An antibody Fv against a DksA C4-type domain-containing protein from Pilimelia

Target sequence, possibly one domain of the full protein: MSRAMSEAEFVEFATVQIAVIDRALARHRPAGGHCCSCGQTLPCPPAETLRLRRRHYAGCIETARATAYGARPAENGR

Starting Fv, heavy and light variable domains: VH: QVQLQESGPGLVKPSETLSLTCAVSGYSISSGYAWGWIRQPPGKGLEWIGSILGPRFPYYNPSLKSRVTISVDTSKNQFSLKLSSVTAADTAVYYCAGISIYYEAIDNWGQGTLVTVSS VL: QSVLTQPPSVSAAPGQKVTISCSGSSSNIGWEYVSWYQQLPGTAPKKLIYDDSNRASGIPDRFSGSKSGTSATLGITGLQTGDEADYYCGTSPGSTEFVFGGGTKLEIK

The predicted pose of the binder on its target:
């Protein structure tokens, strides 16, 4: 019944993960001085973790986009 | 490569809704870019209005968010801006934009369209 | 009022060097990637610098970007009359928003 996720399906999945991460990050904004809105000092450890995960998914989308629309001829033609 | 073109009325009456569309060519709107709107009042600086990540995840400038709606029409490869209850302060050149979510930078800009709010 | 502060204008003669500052805070410049945009008179802006210091495609190496603490700097050497433009820094606070500096007009005299 289950099947491997297509590239387009993975891009959609990654987009949803970024949006979820962005909502979580909204609770970890700098709040003046060296303080985060969550009450911790900057740099806020939960925010650091979320930013790394976000960059991972954004990189996956960037790679998929380069493959579909901007793959360079030097490695596989275009 | 990616080309963005704004369209819509150049004149809007106060209290009405400013409505613009951006046609995207050379790229799928479903590509994983964020698609955004930026404005510039004559002689003044740039102001980000908002952007949309996929068809369901808009982000809005907090100073405008009560009046802004950004949406995507994937069948037409277009996205749009609605800004309600306009005043003369909303007179500006409006740019549509393609925004890299990885680099968090604006890769592509439309050429801009002047919208004047006047009675 | 912008949270990213740029000088309103800078000027220099052809062939000289200028720097344009963008002052912010630990919450924006100290935390987020900085990008720079050039707006030639009567045209749309275009990306010059992204990821703090990387030049966009086609941008000559006399344009440079750097960041230290809560301040970012655009450097332009070998100034040409065609460099006369408005320059904006930008960051993406919380990865969900986008903020521009107030802009700097570069005059070549």
């Amino acid at each position: 019944m289950s099947r491997a996720m297509s590239e387009a399906e993975f891009v959609e999945f990654a987009t949803v993960q970024i949006a979820v991460i962005d909502r979580a990050l909204a609770r970890h904004r700098p709040a003046g001085g060296h303080c985060c809105s969550c009450g911790q000092t900057l740099p806020c450890p939960p925010a650091e973790t979320l930013r790394l995960r976000r960059r991972h998914y954004a990189g996956c989308i960037e790679t998929a986009r380069a493959t579909a629309y901007g793959a360079r001829p030097a490695e596989n033609g275009r | 490569q990616v080309q963005l073109q704004e369209s819509g009325p150049g004149l809007v009456k106060p209290s009405e809704t400013l409505s613009l569309t951006c046609a995207v060519s050379g790229y799928s709107i479903s590509s994983g870019y964020a698609w955004g709107w930026i404005r510039q009042p004559p002689g003044k600086g740039l102001e980000w209005i908002g952007s949309i990540l996929g068809p369901r995840f808009p982000y809005y400038n907090p100073s405008l968010k009560s009046r802004v709606t950004i949406s995507v029409d994937t069948s037409k490869n277009q996205f749009s801006l609605k800004l309600s209850s306009v005043t003369a302060a909303d007179t500006a050149v409006y740019y549509c934009a393609g925004i890299s979510i990885y680099y968090e930078a604006i890769d592509n800009w439309g050429q801009g369209t002047l919208v004047t709010v006047s009675s | 009022q912008s949270v990213l502060t740029q000088p309103p204008s800078v000027s220099a003669a052809p062939g000289q060097k200028v720097t344009i500052s963008c002052s912010g805070s630990s919450s924006n410049i100290g935390w987020e990637y900085v990008s720079w945009y050039q707006q030639l008179p009567g045209t749309a802006p275009k990306k010059l610098i992204y990821d703090d210091s990387n030049r966009a495609s086609g941008i000559p190496d006399r344009f440079s970007g750097s960041k230290s603490g809560t301040s970012a700097t655009l450097g332009i050497t070998g100034l040409q009359t065609g460099d006369e433009a408005d320059y904006y820094c930008g960051t993406s606070p919380g990865s969900t928003e986008f903020v521009f500096g107030g802009g700097t007009k570069l005059e070549i005299k």

The site was mostly helical. One stretch presented T15, V16, I18, A19 and D22 to CDR-H2 and CDR-L3. Another presented the strongly basic series R51, R54, R55 and R65, along with A58, G59 and Y69, and was met chiefly by CDR-H1, CDR-H3 and CDR-L1. A loop around P30 lay at the edge.

Numbering is sequential along each chain. Antibody residues are always marked heavy or light, and unmarked residues belong to the target. Nothing here was measured: the complexes were predicted, and effects on binding were judged from those models.

1. Heavy S31→D + heavy L53→G + light S26→T raised a flag for a possible large loss of predicted affinity. Heavy S31 had packed against R65 and Y69, heavy L53 had covered T15 and I18, and light S26 had only grazed G33. The variant could not be docked with confidence. Stripping a leucine from a partly hydrophobic helix face looked the likeliest cause, though the mutations were not separated.

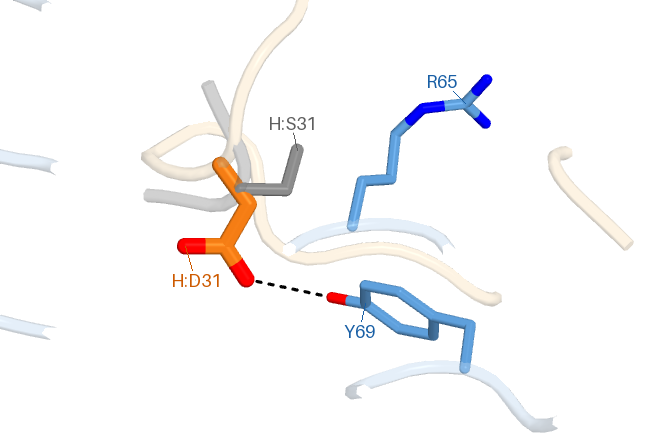
Heavy S31→D beside R65 and Y69, with the old side chain in gray, the new one in orange and target residues in blue. In every panel, a dashed line is a polar contact in that particular model; the discussion ignores those that don't recur across predictions.

2. Light Y33→M + light S95→E greatly weakened predicted binding. Light Y33 had both hydrogen-bonded to R55 and packed against it, while light S95 sat against R54 and made a backbone hydrogen bond to it. No reliable pose emerged. Methionine lacks the ring and hydroxyl, and glutamate may have been too long for the serine's place, so either could have been responsible.

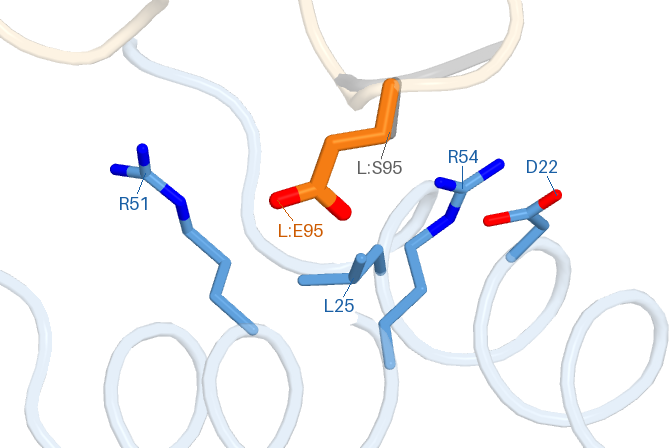
Light S95→E, laid onto the earlier design's pose, with D22, L25, R51 and R54.

3. With light Y33→E alone, the models suggested that the Fv may well bind far less avidly. A carboxylate might seem a natural partner for R55, yet the tyrosine's contacts gave way to a complex too uncertain to interpret. I inferred that charge could not stand in for a ring lying against the arginine.

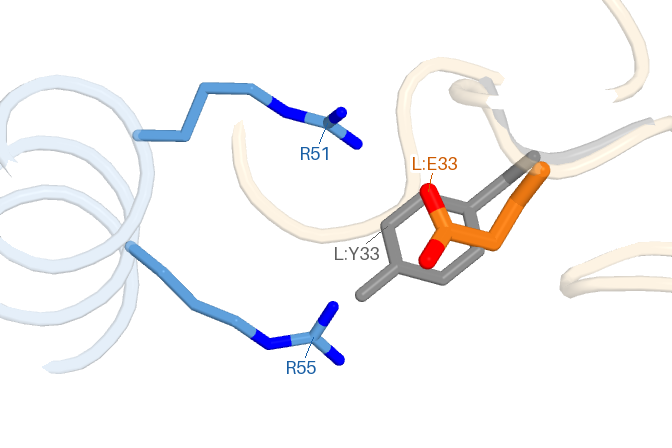
Light Y33→E near R51 and R55, superposed on the earlier pose.

4. The computed outcome of heavy L53→N + heavy R56→Y + heavy Y103→D was a large loss of engagement. The mutations removed the leucine on T15 and I18, the heavy R56 salt bridge to E12, and a tyrosine that just brushed E62. The new placement was unreliable. As in step 1, heavy L53 had lost its hydrophobic side chain, but again in company.

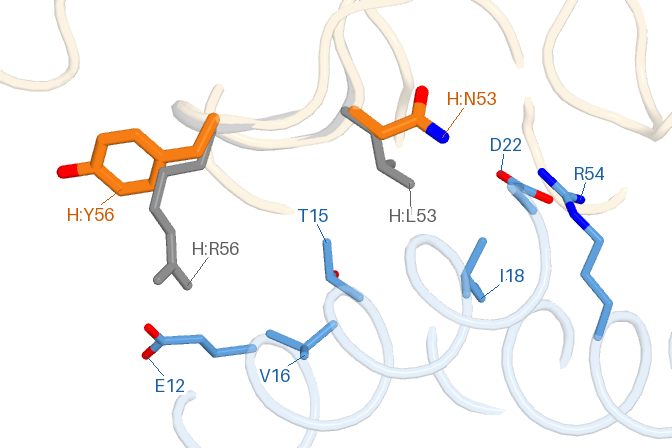
Heavy R56→Y and heavy L53→N in the earlier pose, with E12, T15, V16, I18, D22 and R54.

5. With heavy E104→Y + light S27→L + light Y33→K, the modelled association seemed to deteriorate sharply. Heavy E104 had formed a salt bridge with R54, light S27 had rested on P30, and light Y33 had held R55. No trustworthy complex remained. Removing an acid and adding a lysine opposite neighbouring arginines was plausibly a poor electrostatic match.

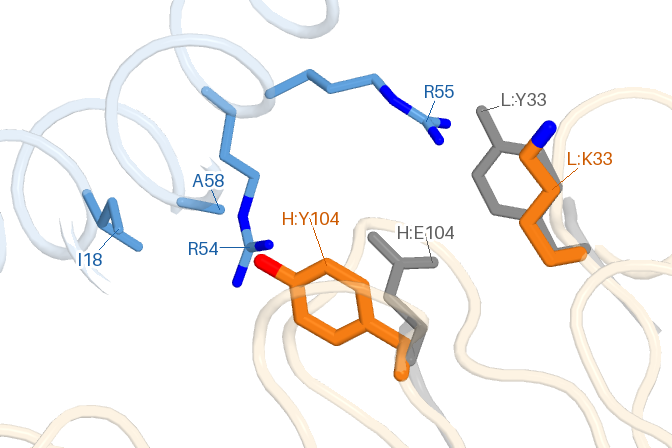
Heavy E104→Y and light Y33→K, overlaid on the earlier pose, with I18, R54, R55 and A58.

6. Heavy Y59→L + light E32→D + light Y33→I was flagged for a possible steep drop in computed affinity. Heavy Y59 had been only marginally in touch with A19 and D22, whereas light E32 had paired with R51. The docking was again uncertain. Aspartate keeps the charge with less reach, and isoleucine offers R55 neither an aromatic face nor a hydroxyl.

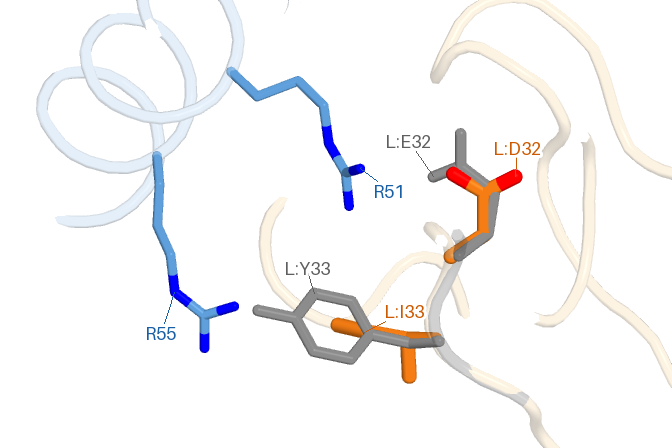
Light Y33→I and light E32→D beside R51 and R55, placed in the earlier pose.

7. Light Y33→E + light S95→M was predicted to weaken binding severely. The original residues had engaged R55 and R54, and the variant found no convincing position. Since the glutamate had done as much alone, this said little about methionine, beyond its providing no rescue.

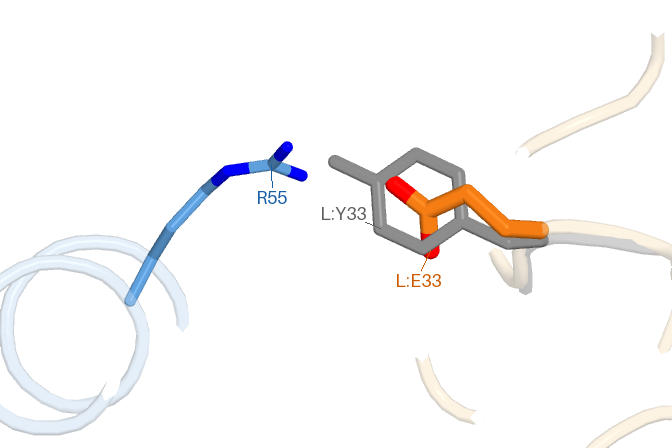
Light Y33→E next to R55, mapped onto the earlier pose.

8. With light Y33→T, the Fv was expected to bind much less avidly, and it too lacked a dependable pose. Threonine keeps a hydroxyl but holds it close to the backbone, probably out of reach of R55. Every replacement of light Y33 had fared badly, suggesting a need for the ring and distant hydroxyl together. The starting design remained the running best.

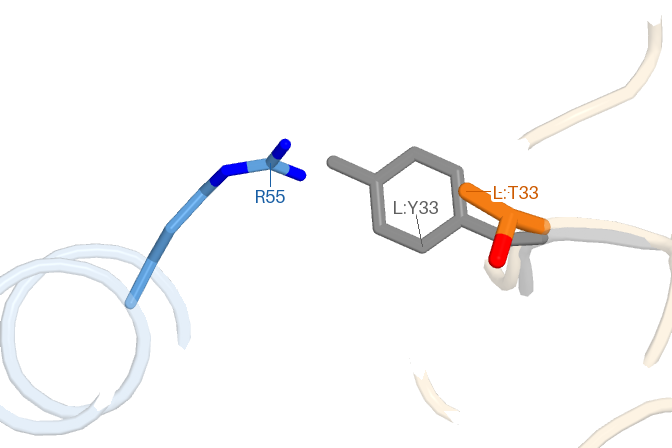
Light Y33→T and R55, shown in the earlier design's pose.

9. The predicted outcome of heavy R56→I was essentially no change in engagement. The salt bridge to E12 shrank to a glancing contact, while heavy Y102 and heavy Y103 picked up packing against R78. The bridge therefore looked dispensable, or at least easily offset. The mutation was not kept.

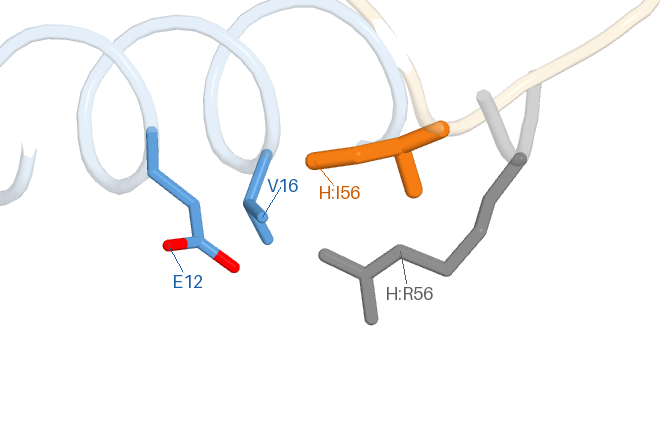
Heavy R56→I with E12 and V16.

10. With light N54→K, the modelled association seemed to improve. The asparagine in CDR-L2 had made no consistent contact, but the longer lysine donated a hydrogen bond to the backbone of G77, in the target's C-terminal tail. Heavy Y102 also gained packing on E62, although heavy S31 left R65 and heavy I101 lost its backbone bond to R54. The added reach may explain the gain, and this became the running best.

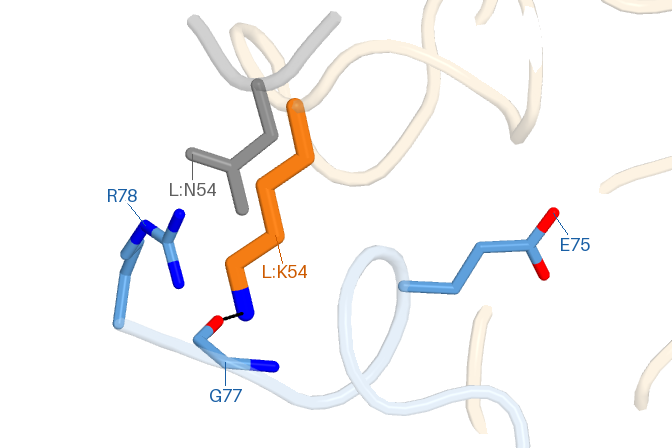
Light N54→K with E75, G77 and R78.

11. Heavy Y33→K + heavy P58→T + heavy Y102→I drew a flag for a possible major loss of predicted affinity. Heavy Y33 had packed on R65, and heavy P58 had no regular partner. Heavy Y102 had hydrogen-bonded to R55 and lain across R55, A58, G59 and E62. The variant could not be placed reliably. Small residues such as alanine and glycine leave a flat patch on a helix that suits a ring, which isoleucine would probably cover poorly.

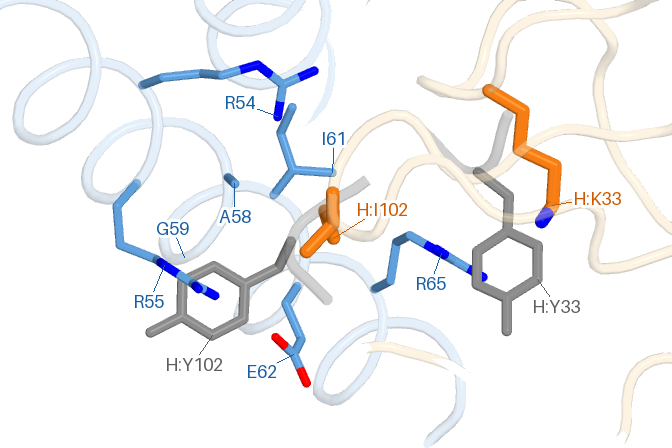
Heavy Y102→I and heavy Y33→K with R54, R55, A58, G59, I61, E62 and R65.

12. Heavy Y27→E + heavy Y33→K + light P93→E strengthened predicted binding, and all were carried forward. Heavy E27 turned the tyrosine's hydrogen bond with R65 into a salt bridge and still packed on Y69. Heavy K33 kept packing on R65 despite the like charge, and light E93, like the proline, only skimmed R29. Heavy S31 gained a hydrogen bond to R65, and heavy I101 met I18 and recovered its bond to R54, while light S95 stopped packing on R54. The salt bridge was an attractive explanation but was not isolated. Tolerance of heavy K33 here pointed to the other mutations in step 11.

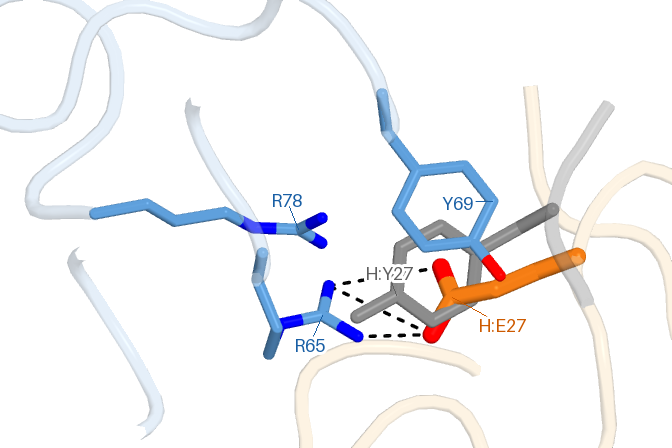
Heavy Y27→E with R65, Y69 and R78.

13. With heavy Y59→K, the prediction was that the Fv may well bind much as before. By now the tyrosine was hydrogen-bonding and packing with D22 and R23. Lysine formed a salt bridge with D22, but gave up R23 and brought its charge close to R54. These effects may have cancelled, and the tyrosine stayed.

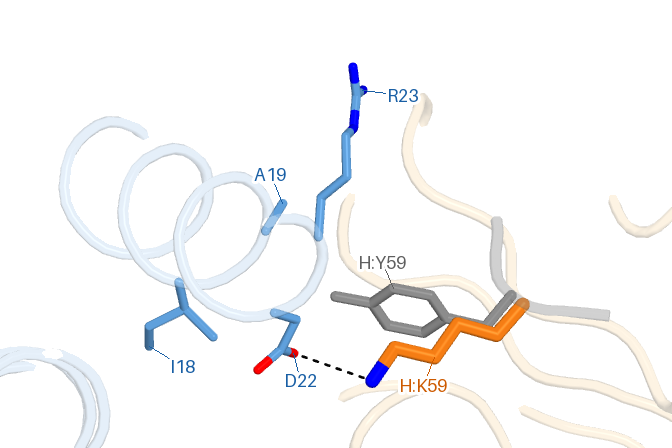
Heavy Y59→K with I18, A19, D22 and R23.

14. The outcome of heavy G26→A + heavy F57→L was a loss of computed engagement. Heavy position 26 touched Y69 only faintly either way. Heavy F57 had packed on V16 and A19, whereas leucine hardly reached T15 and A19. Heavy L53 also slipped off I18 and A19, and heavy S31 lost its bond to R65. The ring probably helped seat CDR-H2, though losing a glycine could also have strained CDR-H1.

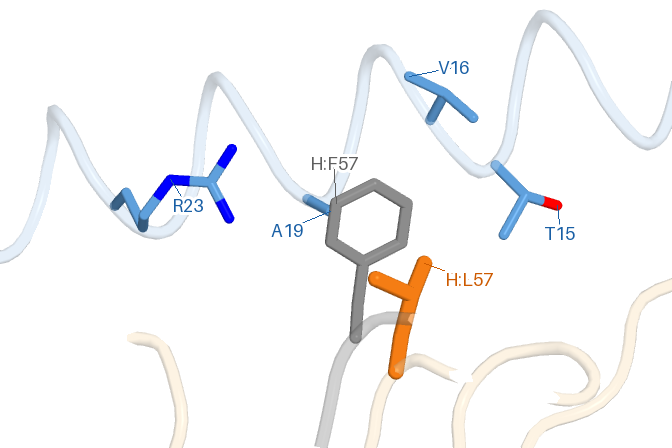
Heavy F57→L with T15, V16, A19 and R23.

15. With heavy I101→V + light E32→N, the predicted association seemed to improve, giving a new running best. Valine preserved the packing on I18 and the backbone bond to R54. Light E32 had by then almost left R51, and asparagine was no closer. Heavy S31 traded its hydrogen bond with R65 for packing, light S95 settled against D22, and light W31 left A47. These shifts did not clearly explain the gain.

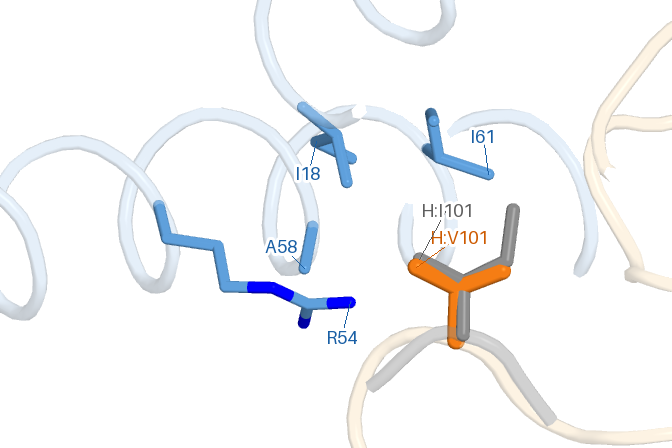
Heavy I101→V with I18, R54, A58 and I61.

16. Light S57→D was flagged as probably neutral for predicted affinity and was not retained. Neither side chain contacted the target consistently. Heavy Y102 gained contacts with A74 and the E75 backbone, and light K54 formed a salt bridge with E75, but these additions along the tail brought no evident benefit.

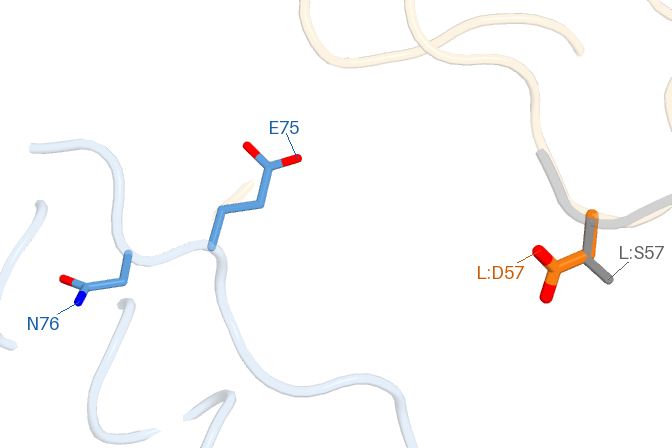
Light S57→D with E75 and N76.

17. Light S26→I + light S27→T greatly weakened modelled binding. The serines had lightly touched the loop at R29, P30 and G32. Threonine packed on P30, while isoleucine made no lasting contact. Farther away, heavy V101 lost both I18 and R54, and heavy L53 lost A19, despite new contacts from heavy R56 to E12, heavy F57 to T15 and light S95 to D22. Branched side chains in CDR-L1 may have shifted the whole Fv at the expense of its central contacts.

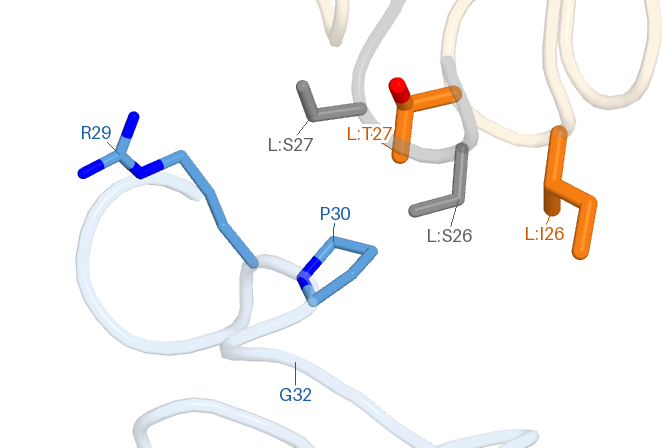
Light S27→T and light S26→I with R29, P30 and G32.

18. With heavy S28→N, the Fv was expected to bind about as before. Both residues made the same backbone hydrogen bond to Y69, which presumably made the side chain unimportant. The serine was kept.

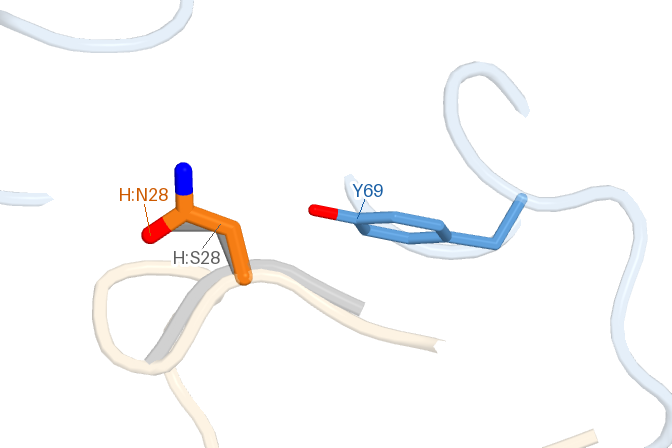
Heavy S28→N beside Y69.

The best design overall came from step 15 and carried heavy Y27→E + heavy Y33→K + heavy I101→V + light E32→N + light N54→K + light P93→E. It was predicted to bind far better than the start, with a confidently modelled interface. In that model light E93 formed a salt bridge with R29, while the light K54 contact with the tail was no longer evident.

Final sequence: VH: QVQLQESGPGLVKPSETLSLTCAVSGESISSGKAWGWIRQPPGKGLEWIGSILGPRFPYYNPSLKSRVTISVDTSKNQFSLKLSSVTAADTAVYYCAGISVYYEAIDNWGQGTLVTVSS VL: QSVLTQPPSVSAAPGQKVTISCSGSSSNIGWNYVSWYQQLPGTAPKKLIYDDSKRASGIPDRFSGSKSGTSATLGITGLQTGDEADYYCGTSEGSTEFVFGGGTKLEIK

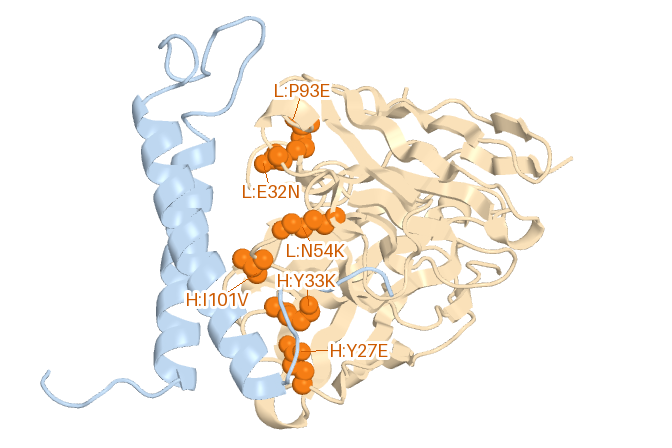
The whole final complex, with the target in pale blue, the binder in pale orange and side chains that differ from the start as orange spheres.

For this target, the predictions favored aromatic side chains around the central arginines. The clearest case was tyrosine at light 33 against R55, supported less directly by tyrosine at heavy 102 across R55, A58 and G59. Light W31 also spanned L25, R29, P30 and R51, but was never varied. Acids at heavy 27, heavy 104 and light 93 paired with R65, R54 and R29, although none was tested alone. The patch from T15 to A19 appeared to suit leucine at heavy 53, phenylalanine at heavy 57 and a compact hydrophobe at heavy 101. Lysine at light 54 was the only mutation to help by itself, while heavy 28, 56 and 59 and light 57 each tolerated the substitution tried. The models argued against replacing light Y33, even with an acid, and, from combined mutations, against shrinking the CDR-H2 hydrophobes, losing the heavy Y102 ring or putting branched residues at light 26 and 27 together.